# Exploring a minibinder interface on ribonuclease VapC

The target, ribonuclease VapC from Cyanobacteriota: MVVDSSGWIEVFTNGVQAERFLALMADESSLVVPAISIFEVFKWVLREHGEAQAIQAAAVMQRGQVVDLDSRLALAAAQLSHALQLPMADSIILATARDRQARLHTMDSDFRGIADVEWIDLIT

The starting minibinder, 65 residues long: MSLKEYKKEVKKLMKEYKDHERISRILKEIEKLIKETEKDPGQKVLFKIVRYLFFQVMNEIKKLQ

Here is the predicted structure of the unmutated complex.
Amino acid sequence: MVVDSSGWIEVFTNGVQAERFLALMADESSLVVPAISIFEVFKWVLREHGEAQAIQAAAVMQRGQVVDLDSRLALAAAQLSHALQLPMADSIILATARDRQARLHTMDSDFRGIADVEWIDLIT
Amino acid sequence: MSLKEYKKEVKKLMKEYKDHERISRILKEIEKLIKETEKDPGQKVLFKIVRYLFFQVMNEIKKLQ
Repeated sequence: MVVDSSGWIEVFTNGVQAERFLALMADESSLVVPAISIFEVFKWVLREHGEAQAIQAAAVMQRGQVVDLDSRLALAAAQLSHALQLPMADSIILATARDRQARLHTMDSDFRGIADVEWIDLIT
Repeated sequence: MSLKEYKKEVKKLMKEYKDHERISRILKEIEKLIKETEKDPGQKVLFKIVRYLFFQVMNEIKKLQ
């Protein structure tokens, strides 16, 4: 499975859906981590909580299967971005999930209605 | 669970699973993060990482049963 940056941040801030993501992410061996999500989460934690905590958040994310953006995956992501009108980061995350035949779990409404994505509403 | 409660449970589990390589390794990471969080309890993200790793170690223990 893939959890995008919104799911990681939910867990690290104890948001309304944190326990749902904790349960989804409990099996470390099933976690696929797009490298761009590490960038997004590190930058967010760095800004909000400082470097020491950002380093620890990034370290824990890297316990999953980290997937780097190579040229093959970048081309697949670009095609998805064009076809689905997704921002660059979202298209890379979706392309990574599809490459690994994994479901994407997210709170980001940009993914609403997209195949292979479980969109988790803030309220529900 | 409070940080104090996590510390107590991790110490108990470390004794119980001392001979299990994967579980004991995760528990040692949790213990390290608990000690780091105790230095400044305002480190709220570190505490949430403790919770995250505790969910993972409990899942590994569940697989043994």

The site is largely helical. The target offers hydrophobic Trp8, Val11, Phe12, Leu22, Met25 and Val60, along with polar Asn14, Gln53 and Gln56 and charged Glu19, Asp27, Glu28 and Arg63. The binder meets it mostly through helix 3, with further contacts from helix 2 and the connecting loop.

All structures and outcomes here are computed, not measured in an assay. Below, residues belong to the binder unless marked as the target's.

## Mutant 1

With p.Glu29Asp/p.Asn59Ser in place, predicted binding is about the same as for the starting design, which remains the running best. On helix 2, the shorter Asp29 keeps the salt bridge to target Arg63. On helix 3, Ser59 touches target Ala26 just as asparagine does.

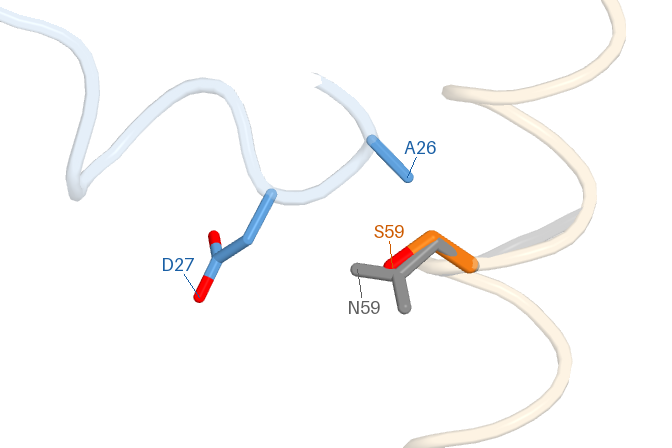
p.Asn59Ser near target Ala26 and Asp27, with the old side chain gray, the new one orange and target residues blue. Here and below, any dashes link polar atoms that lie close in one sampled model; a bond that most other predictions lack is treated as absent in the text.

## Mutant 2

p.Arg22Tyr/p.Leu33Tyr is predicted to bind far more loosely than the running best, and no reliable pose emerges. In the parent's helix 2, Arg22 pairs with target Glu28 and Leu33 rests against target Gln56. Lost charge or added bulk could be responsible.

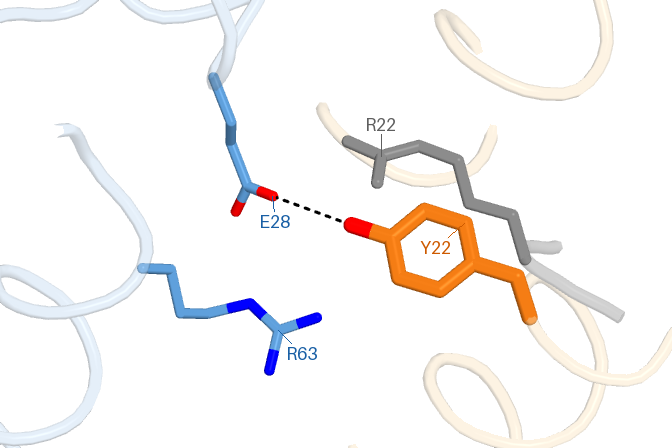
p.Arg22Tyr with target Glu28 and Arg63.

## Mutant 3

p.Lys48Ile appears highly detrimental to predicted binding. Lys48, on helix 3, lies against target Phe12 and Asn14. Isoleucine keeps both and adds target Val11, but elsewhere the Arg22 salt bridge and Leu46's backbone hydrogen bond to target Gln53 disappear. A branched hydrophobe may sit awkwardly at this partly polar edge and shift the helix.

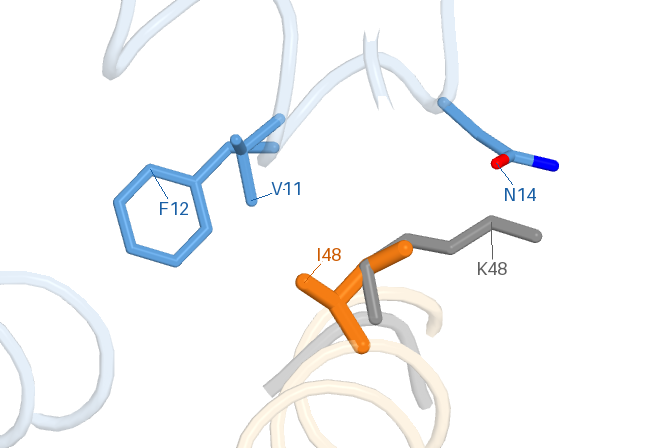
p.Lys48Ile with target Val11, Phe12 and Asn14.

## Mutant 4

The binder is altered by p.Leu46Ser/p.Arg51Tyr, and its modelled grip loosens. Ser46 trades packing against target Gln53 and Gln56 for a hydrogen bond to the latter. Tyr51 stays on target Leu22 but hydrogen-bonds to target Glu19 instead of Asn14. The new bonds may not repay the lost contacts, which also include Val45's with target Phe12.

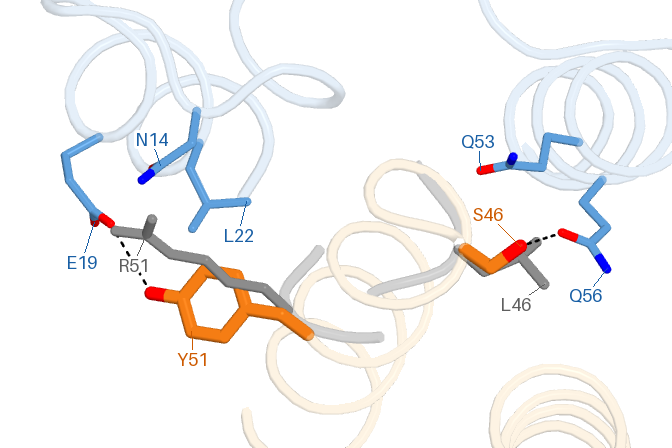
p.Leu46Ser/p.Arg51Tyr with target Asn14, Glu19, Leu22, Gln53 and Gln56.

## Mutant 5

With p.Val45His/p.Tyr52Val in place, predicted binding is far weaker, and the binder finds no dependable placement. Both replacements disturb extensive helix 3 packing. Val45 normally meets target Phe12, Val45, His49 and Gln53, while Tyr52 spans target Trp8, Val11, Leu22, Met25 and Val60. Valine is probably too small for that pocket, though histidine may share the blame.

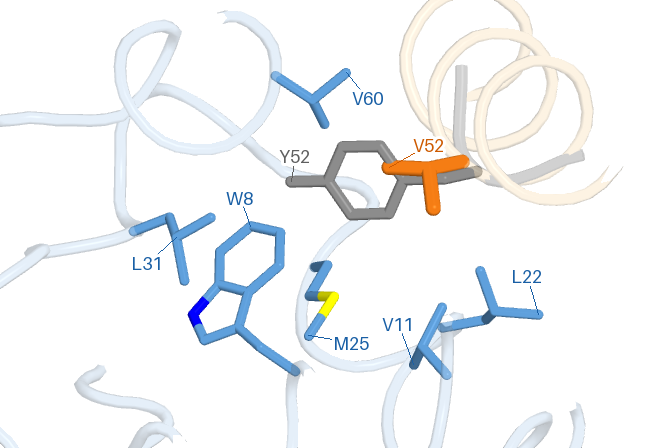
p.Tyr52Val among target Trp8, Val11, Leu22, Met25 and Val60.

## Mutant 6

p.Leu33Ser/p.Tyr52Lys/p.Phe55Ile is expected to be far looser than the running best, and its pose is uncertain. Lysine would bring charge into Tyr52's hydrophobic pocket. The other replacements shrink side chains that cover target Gln56 and Leu22, so the costs cannot be separated.

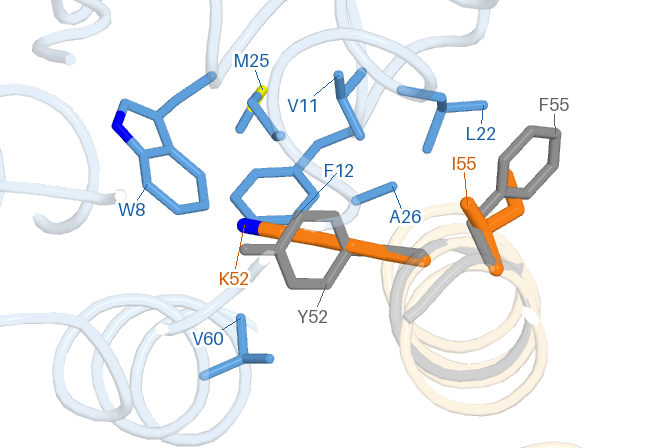
p.Tyr52Lys/p.Phe55Ile laid onto the earlier pose, near target Trp8, Leu22, Met25 and Val60.

## Mutant 7

p.Glu29Tyr/p.Glu36Met/p.Asn59Tyr appears beneficial to predicted binding and becomes the running best. Tyr29 packs against target Arg63 in place of the salt bridge. Met36, also on helix 2, reaches target Gln56, where glutamate makes no steady contact. Tyr59 keeps target Ala26 and adds packing and a hydrogen bond to target Asp27, which loses its salt bridge with Lys63. Broader coverage plausibly helps, but no single replacement can claim the gain.

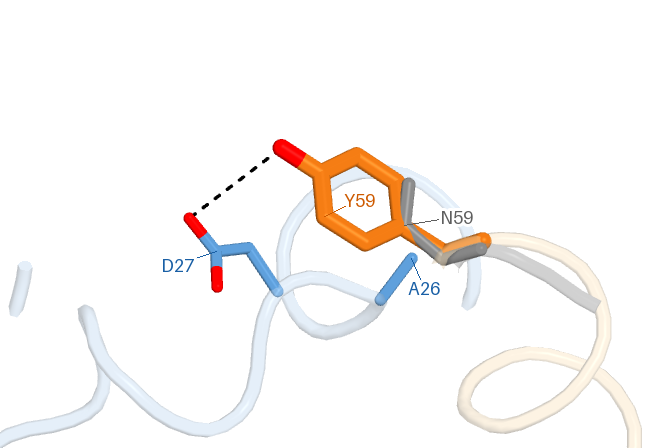
p.Asn59Tyr with target Ala26 and Asp27.

## Mutant 8

After p.Tyr29Met/p.Leu33Phe/p.Tyr52Asp, the predicted grip is far looser and no trustworthy pose remains. The helix 2 replacements alter side chains facing target Arg63 and Gln56. The likelier culprit is Asp52, a short acid where an aromatic ring fills hydrophobic space.

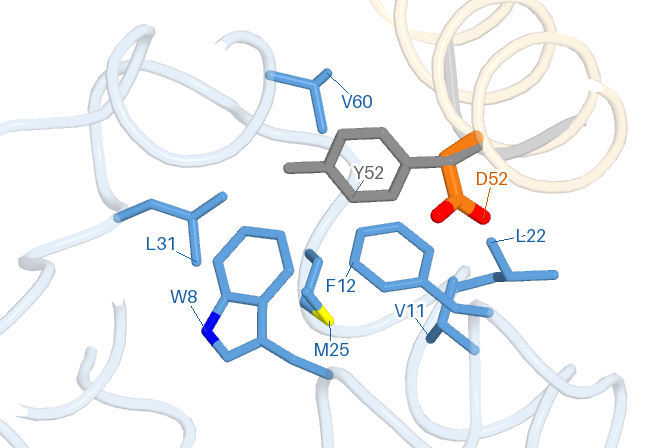
p.Tyr52Asp laid onto the earlier pose, near target Trp8, Val11, Leu22, Met25 and Val60.

## Mutant 9

With p.Ile49Arg/p.Tyr59Phe in place, computed binding is far weaker, without a convincing pose. Ile49, on helix 3, nestles among target Phe12, Gln56, Ala57 and Val60, a mostly nonpolar spot that probably resists a long, charged arginine. Phe59 also lacks the hydroxyl for bonding to target Asp27.

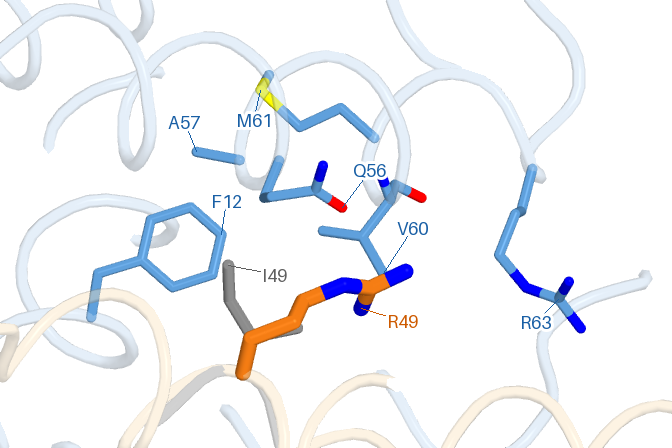
p.Ile49Arg laid onto the earlier pose, near target Phe12, Gln56, Ala57 and Val60.

## Mutant 10

p.Leu46Ile/p.Arg51Phe/p.Phe55Gln is probably indistinguishable from the running best in predicted binding, and is not kept. The pose changes, however. Ile46 moves from target Gln53 and Gln56 to Ala26. Phe51 and Gln55 leave target Leu22 for Gln56, with Gln55 also hydrogen-bonding to target Gln53. The tie therefore says little about these replacements in the original orientation.

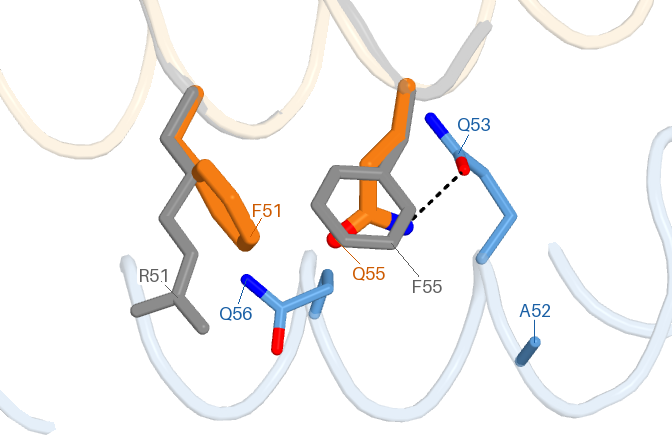
p.Arg51Phe/p.Phe55Gln near target Ala52, Gln53 and Gln56, with the old binder laid onto the new pose.

## Mutant 11

p.Tyr52Glu appears severely detrimental to predicted binding, leaving no reliable pose. This replacement stands alone, so it isolates position 52. Glutamate removes the ring and offers charge to a hydrophobic pocket. Together with the valine, lysine and aspartate mutants, it suggests a need for a large, uncharged side chain.

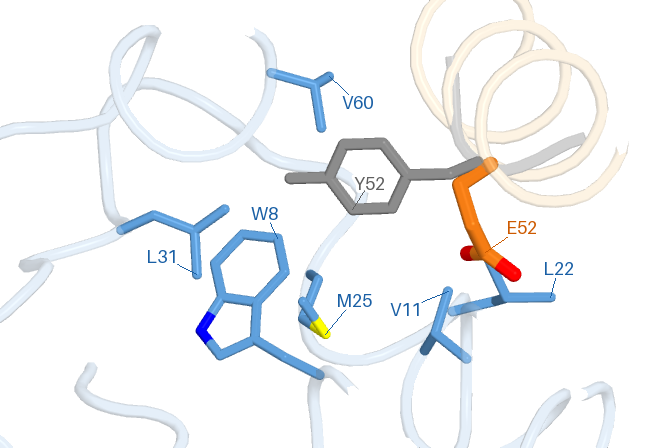
p.Tyr52Glu laid onto the earlier pose, near target Trp8, Val11, Leu22, Met25 and Val60.

## Mutant 12

The binder is altered by p.Lys44Ile/p.Phe55Tyr, and its predicted grip tightens, making this the running best. Early in helix 3, Ile44 only grazes target Phe12, His49 and Gln53, and the Lys44 backbone hydrogen bond to target Gln53 is gone. Tyr55 rests on target Leu22 as phenylalanine does. These contacts do not explain the gain.

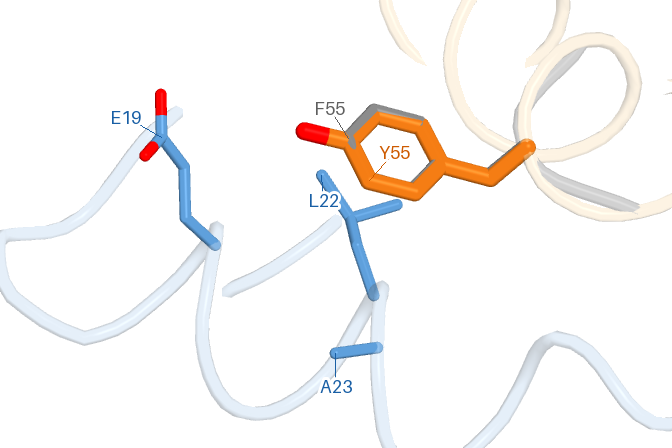
p.Phe55Tyr with target Glu19, Leu22 and Ala23.

## Mutant 13

With p.Ile49Glu/p.Gln56Met in place, predicted binding is far weaker and the pose is unresolved. Glu49 would put charge beside target Phe12 and Val60. Methionine cannot reproduce the hydrogen bond from the binder's Gln56 to the backbone of target Met25. Either change could be costly.

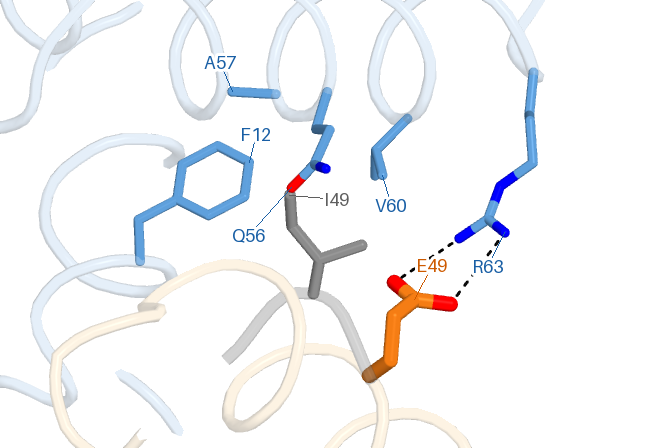
p.Ile49Glu with target Phe12, Gln56, Ala57 and Val60.

## Mutant 14

p.Tyr29Ala/p.Val45Ile/p.Leu46Phe is predicted to be far looser than the running best. Ala29 hardly reaches target Arg63, whereas tyrosine covers both it and target Val60. Ile45 loses target Phe12, while Phe46 adds target Ala52. Thinner packing, or crowding at the start of helix 3, may outweigh that addition.

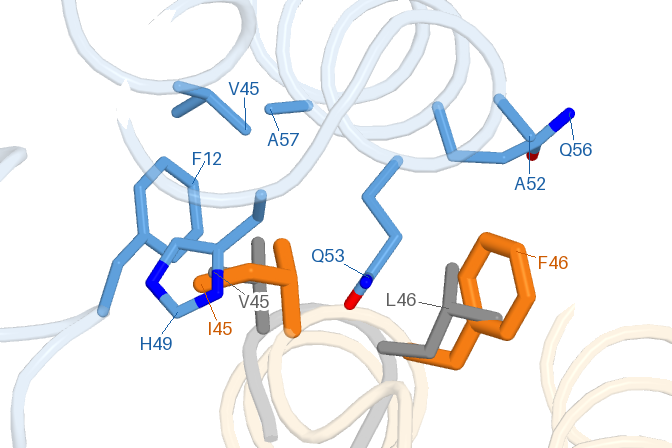
p.Val45Ile/p.Leu46Phe with target Phe12, His49, Ala52, Gln53 and Gln56.

## Mutant 15

p.Arg22Ser/p.Ile49His/p.Arg51Leu appears very harmful to modelled binding, and no credible pose is found. Ser22 cannot form a salt bridge with target Glu28, and His49 brings a polar ring into isoleucine's niche. Leu51 cannot make arginine's hydrogen bonds to target Asn14 and the target Val11 backbone. All three are plausible contributors.

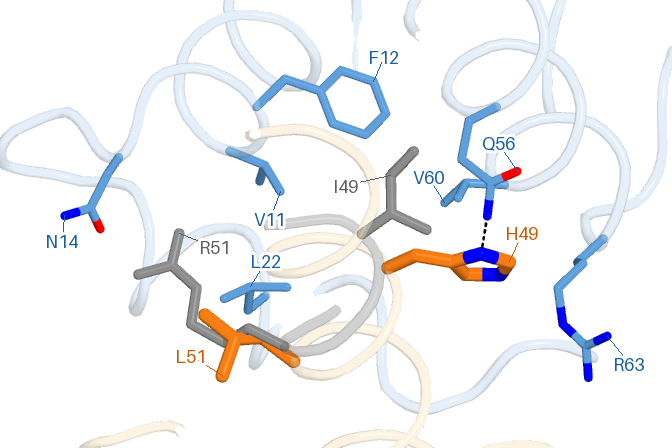
p.Ile49His/p.Arg51Leu with target Val11, Phe12, Asn14, Leu22 and Val60.

## Mutant 16

After p.Gln43Lys/p.Tyr55Ala, the computed grip is far looser. In the loop, Lys43 preserves the contact with target Gln53. Ala55 gives up target Leu22 and just brushes target Ala26, while Tyr29 and Leu53 lose packing on target Arg63 and Val60, respectively. Removing the ring at 55 is the more likely cause.

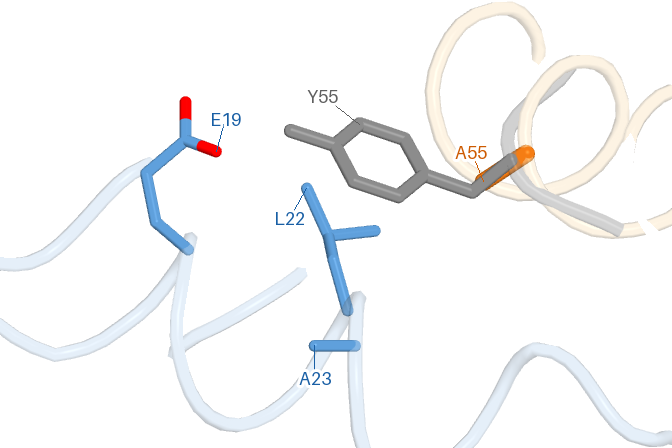
p.Tyr55Ala with target Glu19, Leu22 and Ala23.

## Mutant 17

With p.Lys48Asn in place, predicted binding is stronger, and this becomes the running best. Asn48 gives up target Asn14 but still packs on target Phe12 and now hydrogen-bonds to its backbone. Ile44 settles against target His49, while Arg51 loses its bond to target Val11. Given the isoleucine result, this edge seems to prefer a polar side chain, especially a short one that can engage the backbone.

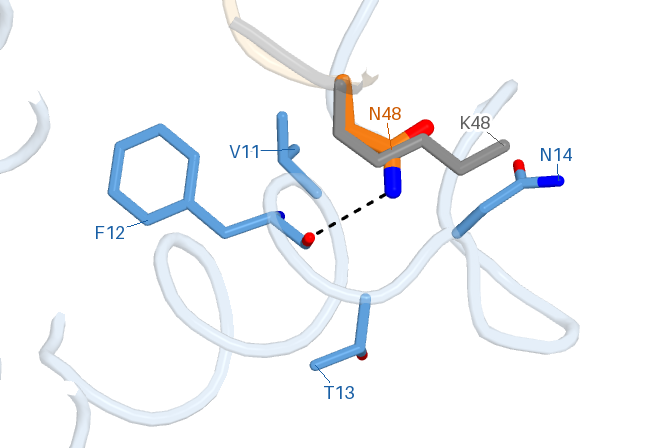
p.Lys48Asn with target Val11, Phe12, Thr13 and Asn14.

## Mutant 18

p.Ile49Asn/p.Arg51Lys is expected to bind far more loosely than the running best. Lys51 retains target Asn14 and Leu22 and adds a salt bridge to target Glu19. Asn49 keeps target Phe12 and Val60 and bonds to the target Gln56 backbone, but loses packing on target Gln56 and Ala57. Leu53 also slips off target Val60. New polar bonds apparently cannot replace snug hydrophobic packing, though position 49 is not tested alone.

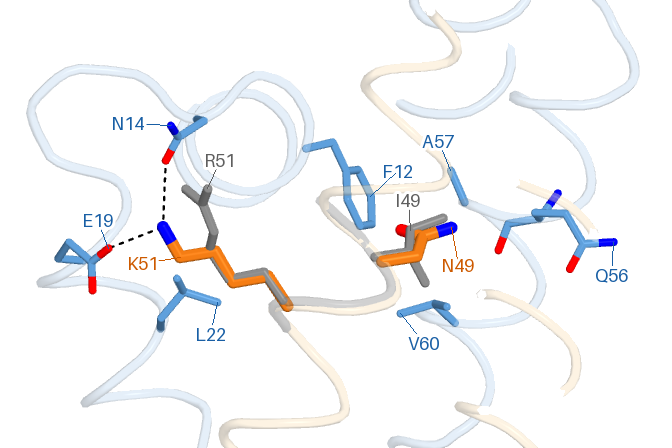
p.Ile49Asn/p.Arg51Lys with target Phe12, Asn14, Glu19, Gln56, Ala57 and Val60.

## Mutant 19

p.Tyr29Asp/p.Val50Ile appears inconsequential for predicted binding, so the running best stays. Asp29 swaps packing on target Arg63 for a salt bridge, suggesting that either interaction serves. Position 50, on helix 3, makes no steady target contact before or after.

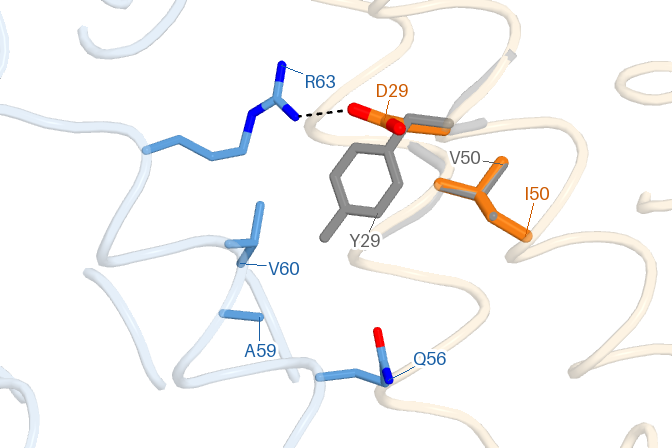
p.Tyr29Asp/p.Val50Ile near target Gln56, Ala59, Val60 and Arg63.

## What the target wants

The overall best is mutant 17, which carries p.Glu29Tyr/p.Glu36Met/p.Lys44Ile/p.Lys48Asn/p.Phe55Tyr/p.Asn59Tyr. It has a confidently modelled interface and is predicted to bind far better than the start.

Its sequence: MSLKEYKKEVKKLMKEYKDHERISRILKYIEKLIKMTEKDPGQIVLFNIVRYLFYQVMYEIKKLQ

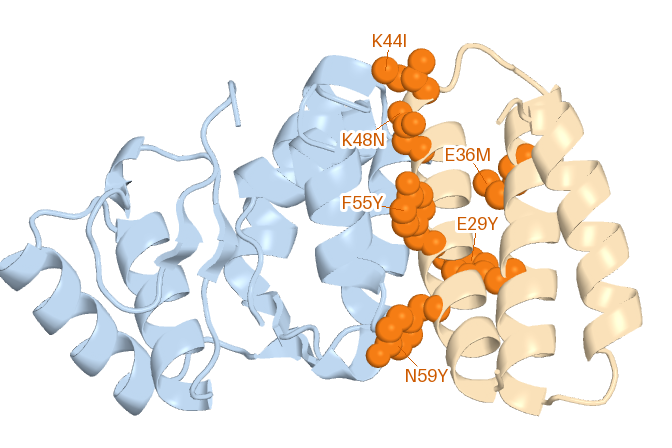
The final complex, with the target pale blue, the binder pale orange and side chains that differ from the start as orange spheres.

The predictions favor a hydrophobic core on helix 3: a large aromatic at 52 for the pocket around target Trp8, and a nonpolar residue such as isoleucine at 49 between target Phe12 and Val60. Val45, Leu46 and Leu53 extend that surface, and an aromatic at 55 covers target Leu22.

Around this core, the favored design uses hydrogen bonds from Asn48, Arg51 and Gln56 to target Phe12, Asn14 and Met25, respectively. Position 29 accepts tyrosine or an acid opposite target Arg63. Met36, Ile44 and Tyr59 add peripheral packing, although each arrives with other replacements.

The predictions argue against small or charged residues at 52 and isoleucine at 48. From combined replacements, they also disfavor polar or charged residues at 49 and alanine at 55.